Q: What are the two sequences?

A: The target is a bacterial ligand-binding SRPBCC domain-containing protein: MREYSFSFSSDLRASPEEVWSHATHMPGVNREFFPLARMTWPGPDGRLPSPPPLGQRLFRSWILLFGLLPIDYDDLTLVEFEPGRRFLESSVMFTQKQWVHERIVIPTATGCRLTDSVRFIPRLRPLGALQLVIFRMSFHWRHRNLRRLFKGQAA

The starting design is a 66-residue minibinder: MPRRPKFDSVRDIAEYIRAVQAAAPGGNTDIFVPSEDDDPLTLRFARLLDRFIRADNAAEERAARR

Co-folded model of the target and the binder:
């Protein structure tokens, strides 16, 4: 079974609470992707239930290239959730047998550190190397946007 | 780069990645975690991408100092 892993960290000059509110709100998450992609959500506000149900698919989020062309979906499933601090997603995607994503927000002296950690198992093994490049570039872009939004530096 | 151990769960993988990041020299993090199953082409592209990301972050930091 081929699997791939990577991580990104940024130091941000915003409170852990402000960053967490952004990170658990789909419009906030979509500002990280802008303008390269958009993830869809059902309902009006894009916020998680409090508390979110765990271990079950919350909804299918479509991933739209440039906000227009569906290129993947994420059957978004949270397996751990620590309000104000951390979530652990373990989902199935159209392209992935397994997509694991942890986002953690830790207070620092100047604000907080946000860390994304990812593991994935491609459905089509020959595409794994290409998908690794795509996903790493995607998270690089997301972290550049986070640092723009919250006046941060790469960690 | 630290070698990836065998993992029992999704949580173990996340903890391993955090440990590798914390141990990186100068607080710098490893962006890619190699596996013994990775083919040479994957490793080569991963290293080239590491260089690009590092250079882009450095350029961002230089711009922010202005």
């Amino acid at each position: 079974m081929r699997e791939y892993s990577f991580s990104f960290s940024s130091d941000l000059r915003a409170s852990p609470e402000e960053v967490w509110s952004h990170a658990t709100h789909m419009p906030g998450v979509n500002r990280e992707f802008f303008p390269l992609a958009r993830m869809t959500w059902p309902g009006p506000d894009g916020r998680l239930p409090s508390p979110p149900p765990l271990g079950q698919r919350l909804f299918r989020s479509w991933i739209l290239l440039f906000g227009l062309l569906p290129i993947d979906y994420d059957d978004l499933t949270l397996v751990e959730f620590e309000p104000g601090r951390r979530f652990l997603e373990s989902s199935v995607m159209f392209t992935q047998k397994q997509w694991v994503h942890e986002r953690i927000v830790i207070p620092t002296a100047t604000g907080c550190r946000l860390t994304d950690s990812v593991r994935f198992i491609p459905r089509l093994r020959p595409l794994g190397a290409l998908q690794l490049v795509i996903f790493r570039m995607s998270f690089h872009w997301r972290h550049r946007n986070l640092r723009r939004l919250f006046k941060g530096q790469a960690a | 780069m630290p070698r990836r151990p065998k993992f029992d769960s999704v949580r173990d993988i996340a903890e391993y990645i955090r440990a590798v990041q914390a141990a990186a020299p100068g607080g710098n993090t490893d962006i890619f975690v190699p596996s013994e199953d990775d083919d040479p082409l994957t490793l080569r592209f991963a290293r080239l991408l590491d260089r690009f990301i590092r250079a882009d972050n450095a350029a961002e930091e230089r711009a922010a100092r202005r």

Q: Where do they meet?

A: A binder strand pairs with the target's strand at Ser5 and Ser7, while the binder's second helix lies against a target helix bearing Arg136, His140 and Arg144. All structures and outcomes here are computed predictions, not laboratory measurements.

Q: Ile13, in the binder's first helix, has no stable target contact. Does I13W damage the interface?

A: No, predicted binding improves greatly, and the change is kept. Trp13 hydrogen-bonds to target Ser5 and packs against Val100, Ser117, Val118 and Arg119. Its broad ring probably covers sheet surface that isoleucine cannot reach.

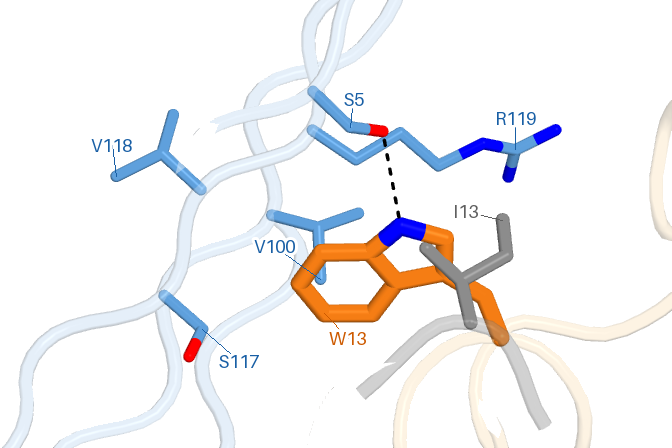
I13W, with the old side chain gray, the new one orange, and target Ser5, Val100 and Ser117 to Arg119 blue. These views use one predicted model apiece and draw its polar contacts as dashes; the text follows the consensus of the predictions, so the two can differ.

Q: Does W13F, shrinking that ring, bind more tightly or loosely than the best design so far?

A: More loosely, in the prediction. Phenylalanine keeps most of the packing but loses target Ser117 and the Ser5 hydrogen bond, suggesting that tryptophan's size and ring NH both help.

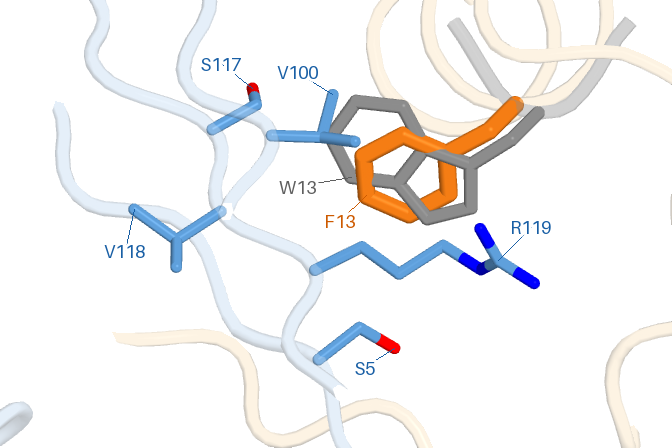
W13F beside target Ser5, Val100 and Ser117.

Q: Binder strand residue Asp30 touches target Phe8 and forms a salt bridge with Arg136. Any penalty from D30S?

A: None; it's a predicted bonus, and it carries forward. Serine still touches Phe8 and hydrogen-bonds to Arg136. A small neutral group may fit better, since binder Asp50 already offers that arginine a charge partner.

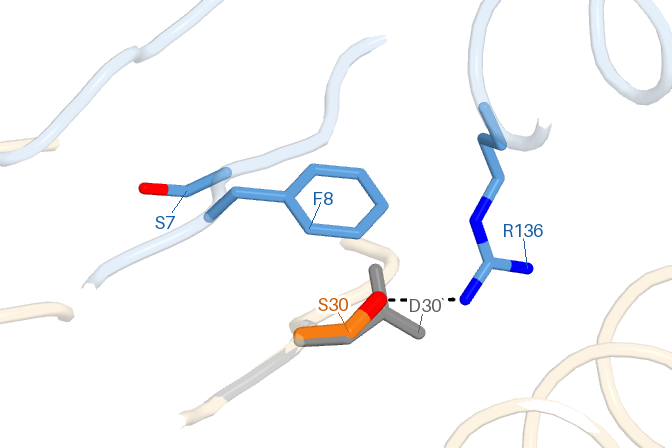
D30S beside target Phe8 and Arg136.

Q: Binder Trp13 lies on the sheet, and Thr42 in the second helix touches target Tyr4. Would W13M/T42W destabilise the complex?

A: Yes, severely, by prediction. No reliable binding pose emerges, so there are no contacts to interpret. Losing Trp13's ring is a plausible cause, but added bulk at 42 could contribute.

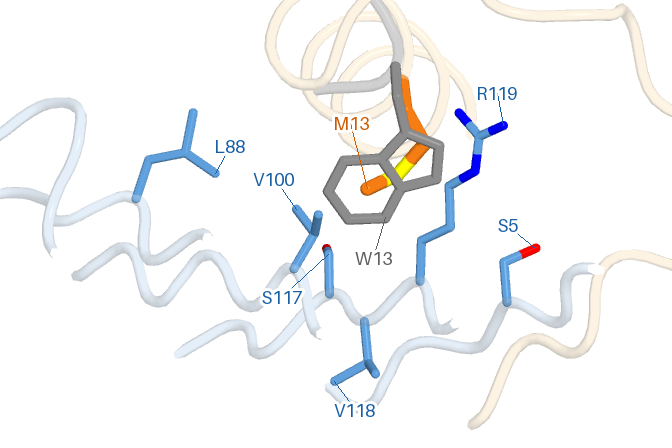
W13M, one of the paired changes, beside target Ser5, Val100 and Arg119.

Q: Asp56, in the binder's second helix, hydrogen-bonds to target His140 and pairs with Arg144. Does D56W harm the interface?

A: No, binding likely holds, but a tie leaves the best design so far unchanged. Tryptophan rests against His140, perhaps offsetting the Arg144 salt bridges lost here and at binder Glu60.

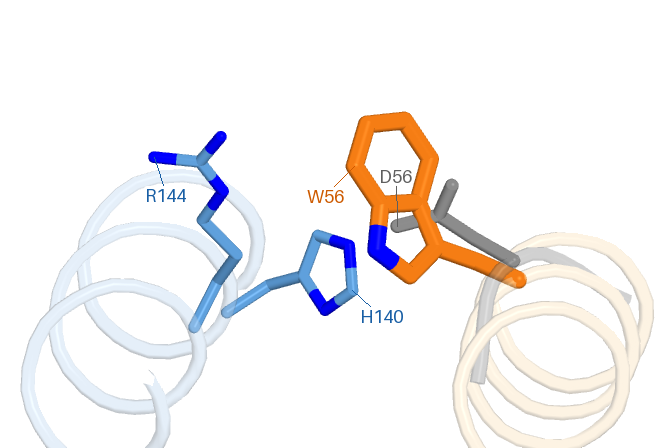
D56W beside target His140 and Arg144.

Q: Binder Ile31 pairs backbone to backbone with target Ser7. Is the I31L mutant tighter or looser?

A: Neither; it is predicted to bind about as well. Leucine keeps the strand's hydrogen bond, which needs no side-chain atoms.

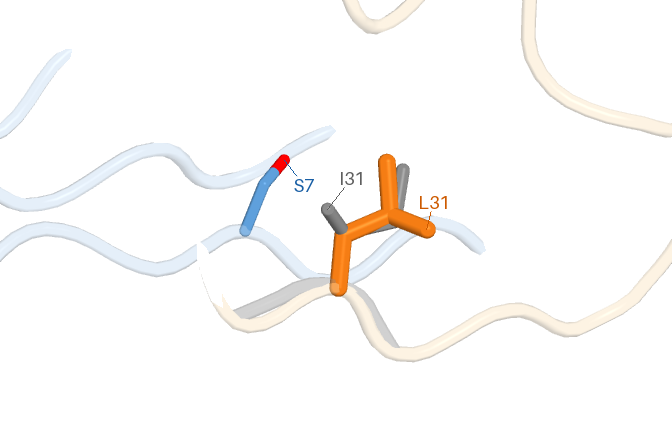
I31L beside target Ser7.

Q: Binder loop residue Arg4 pairs with target Glu3 and hydrogen-bonds to Ser5, but sits near Arg119. Any penalty from R4N?

A: None predicted, and no bonus either. Asparagine makes no lasting contact, so lost attraction may be balanced by relief from repulsion between the arginines.

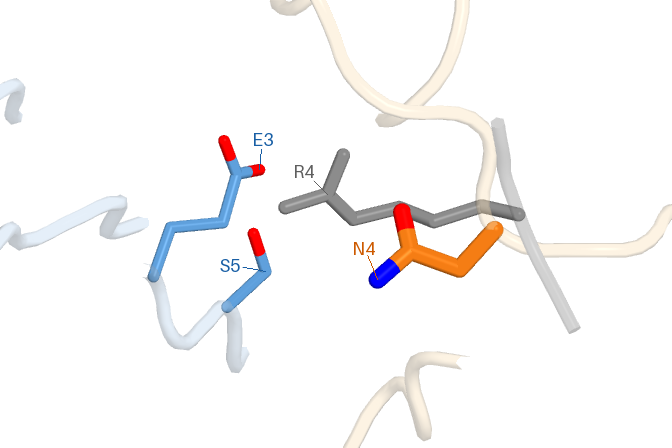
R4N beside target Glu3 and Ser5.

Q: Ala46, in the binder's second helix, hydrogen-bonds through its backbone to target Arg136. Would you expect A46Y to destabilise the complex?

A: Yes, it is likely destabilised. Tyrosine reaches target Ala129 and Leu132, but the Arg136 bond disappears. The ring may be too bulky for the helices to sit closely.

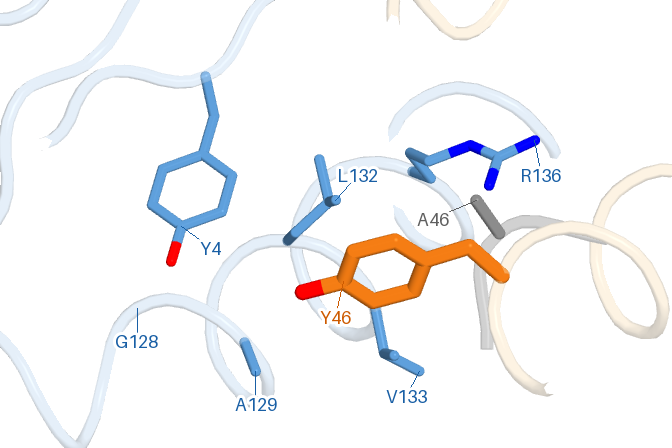
A46Y beside target Ala129, Leu132 and Arg136.

Q: On the same binder helix, Ile53 contacts target Phe8 and His140. Does I53T damage the interface?

A: No, binding likely holds. The smaller threonine keeps His140 and gives up Phe8, a contact that seems dispensable here.

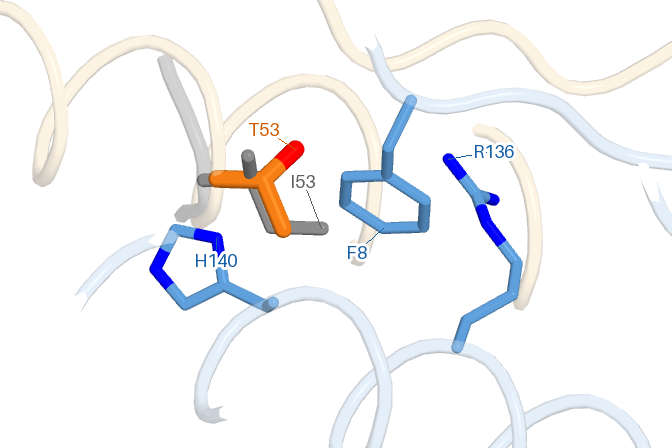
I53T beside target Phe8 and His140.

Q: The binder's first-helix Ala14 touches target Leu88, and its loop Gly27 makes a backbone hydrogen bond to target Arg113. Tighter or looser with A14K/G27A?

A: Looser, as modelled. Lys14 pairs with target Glu80 but approaches positive Arg86, while binder Arg11 loses its own Glu80 bridge. Ala27 loses the Arg113 bond. Either change could be responsible.

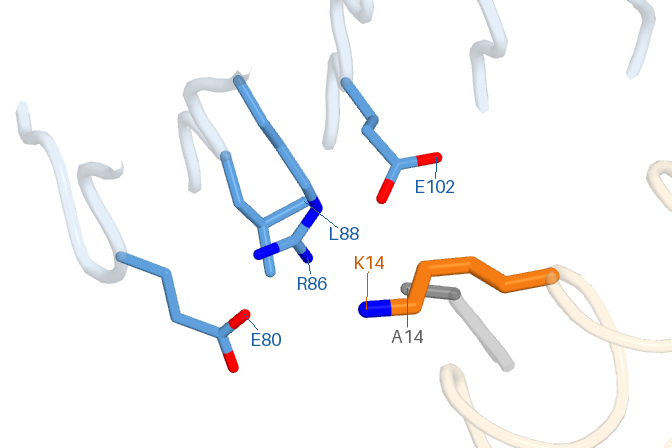
A14K, one of the paired changes, beside target Glu80, Arg86 and Leu88.

Q: Back at binder Arg4, with its links to target Glu3 and Ser5, any penalty from R4H?

A: Neither penalty nor bonus is expected. Histidine only grazes those residues. Together with R4N, this suggests that the position contributes little overall.

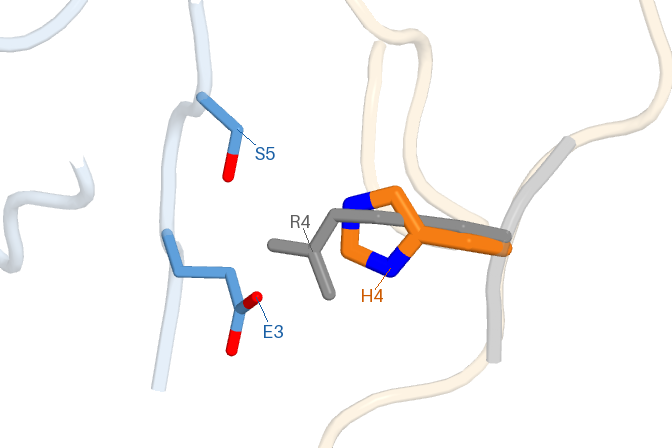
R4H beside target Glu3 and Ser5.

Q: Glu60, in the binder's second helix, forms salt bridges with target Arg144 and Arg147. Would E60Q destabilise the complex?

A: No, stability likely stays the same. Glutamine hydrogen-bonds to Arg147 and the backbone of Arg144, so a polar group with the same reach apparently substitutes for the charge.

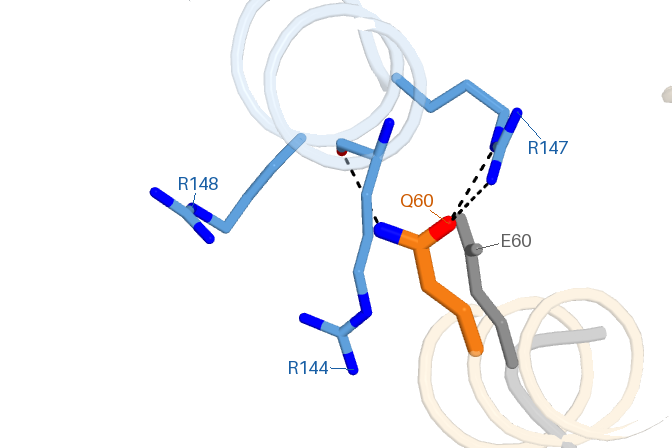
E60Q beside target Arg144 and Arg147.

Q: Does G27H, replacing the binder loop glycine bonded to target Arg113, hurt the interface?

A: No, predicted binding holds. Histidine instead lies against target Asp11 and pairs with its backbone, probably trading one attachment for another.

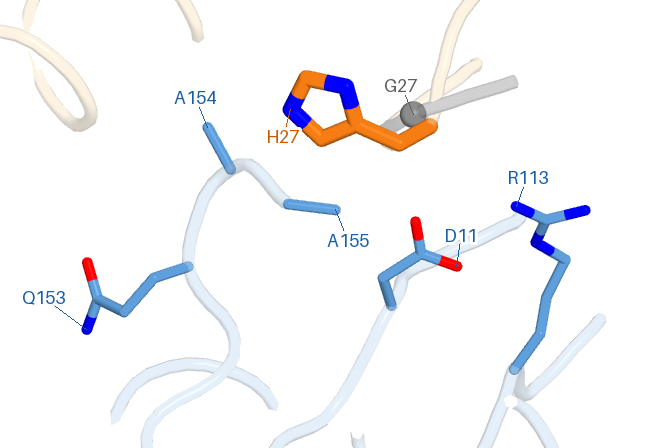
G27H beside target Asp11 and Arg113.

Q: Binder strand residue Asn28 hydrogen-bonds to the backbone of target Asp11 and touches Arg147. Is the N28Q mutant tighter or looser?

A: It is predicted to be looser. Glutamine touches target Ser10 and Arg147 but loses that hydrogen bond. The extra carbon probably carries the amide out of position.

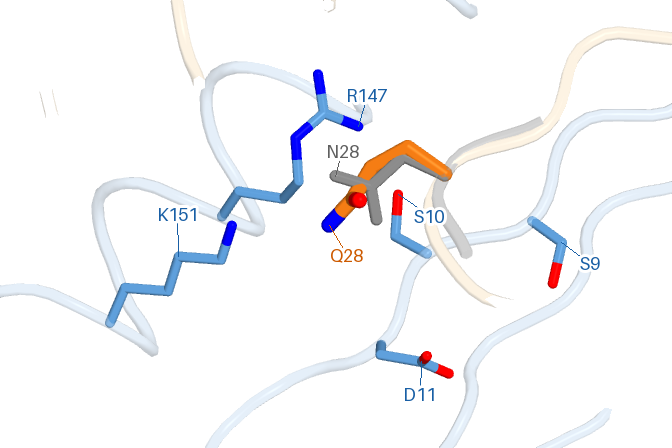
N28Q beside target Ser10, Asp11 and Arg147.

Q: Binder loop residue Asp37 only brushes target Arg2. Any penalty from D37W?

A: None computed, and no gain. Tryptophan lies against target Arg2 and Glu3 and bonds to Glu3's backbone, but binder Asp38 loses its Arg2 salt bridge, possibly cancelling the benefit.

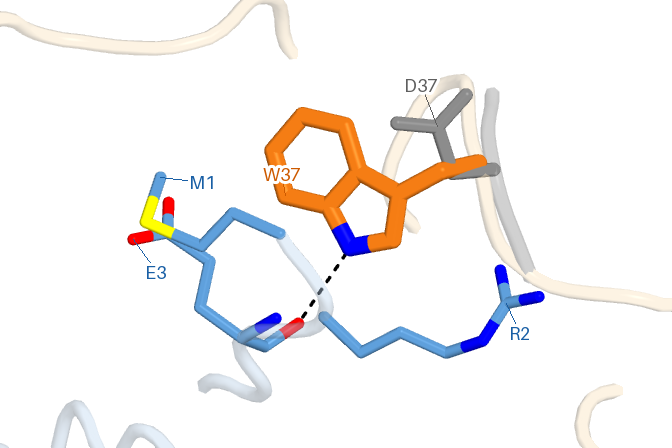
D37W beside target Arg2 and Glu3.

Q: Gln21, in the binder's first helix, hydrogen-bonds to target Ser7 and Ser9 and touches Thr115. Would Q21R destabilise the complex?

A: No, expected stability is about the same. Arginine loses the hydrogen bonds but still packs against Ser7 and Thr115, which may be enough.

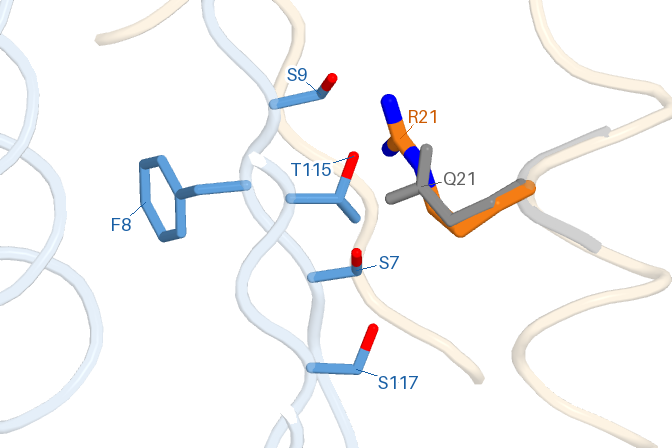
Q21R beside target Ser7, Ser9 and Thr115.

Q: In the binder's second helix, Phe45 grazes target Val133, while Leu49 contacts Val133, Arg136 and Met137. Does F45L/L49T damage the interface?

A: No, it likely benefits binding, and both changes are kept. Leu45 settles against target Ala129 and Val133, while Thr49 touches only Arg136. Smaller side chains may seat the helix better, though neither change can be credited alone.

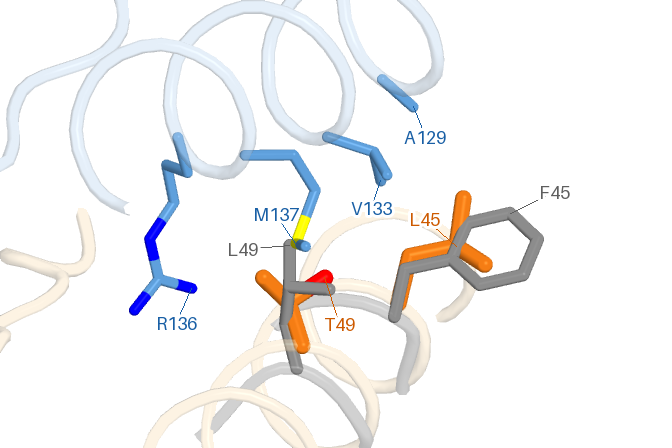
F45L/L49T beside target Ala129, Val133, Arg136 and Met137.

Q: Binder Gln21 now hydrogen-bonds to target Ser7 and Ser117, and binder Glu60 still bridges target Arg144 and Arg147. Tighter or looser with Q21H/E60D?

A: Predicted binding is looser than for the best design so far. His21 keeps the Ser7 bond but loses Ser117, and Asp60 scarcely reaches Arg147, losing both bridges. Aspartate's shortness is a plausible cause, but the changes are not separated.

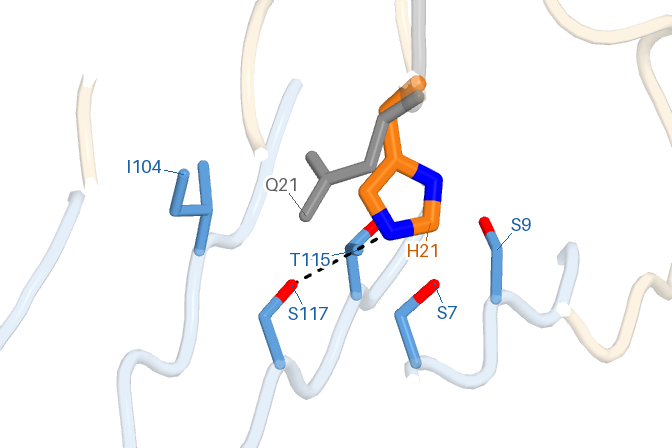
Q21H, one of the paired changes, beside target Ser7, Thr115 and Ser117.

Q: Which design comes out best overall?

A: The I13W/D30S/F45L/L49T mutant, predicted to bind far better than the start: MPRRPKFDSVRDWAEYIRAVQAAAPGGNTSIFVPSEDDDPLTLRLARLTDRFIRADNAAEERAARR

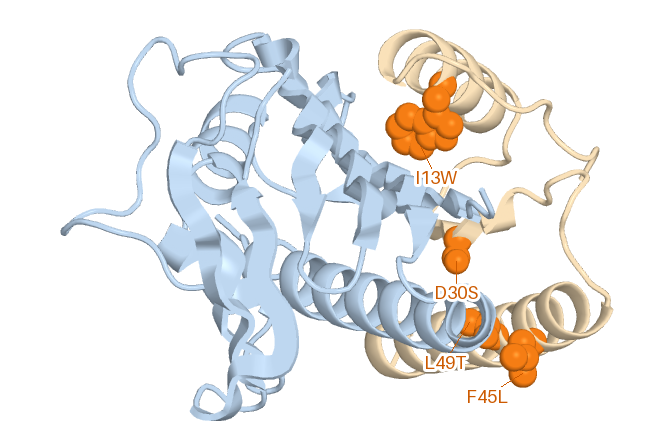
The final complex, with the target pale blue, the binder pale orange and the changed side chains as orange spheres.

Q: What does this target want from a binder?

A: Above all, the predictions favor tryptophan at binder position 13, covering the target's sheet and bonding to Ser5. Along the paired binder strand, they favor asparagine at 28 and serine at 30. In the second helix, they favor a small residue at 46, leucine at 45 together with threonine at 49, and probably a polar side chain at 60 long enough to reach target Arg144 and Arg147.

Binder positions 4, 31, 37, 53 and 56 tolerate the changes tried, without predicted gain. The predictions argue against shrinking Trp13, lengthening Asn28 or putting a bulky ring at 46, and against the combinations A14K/G27A and Q21H/E60D.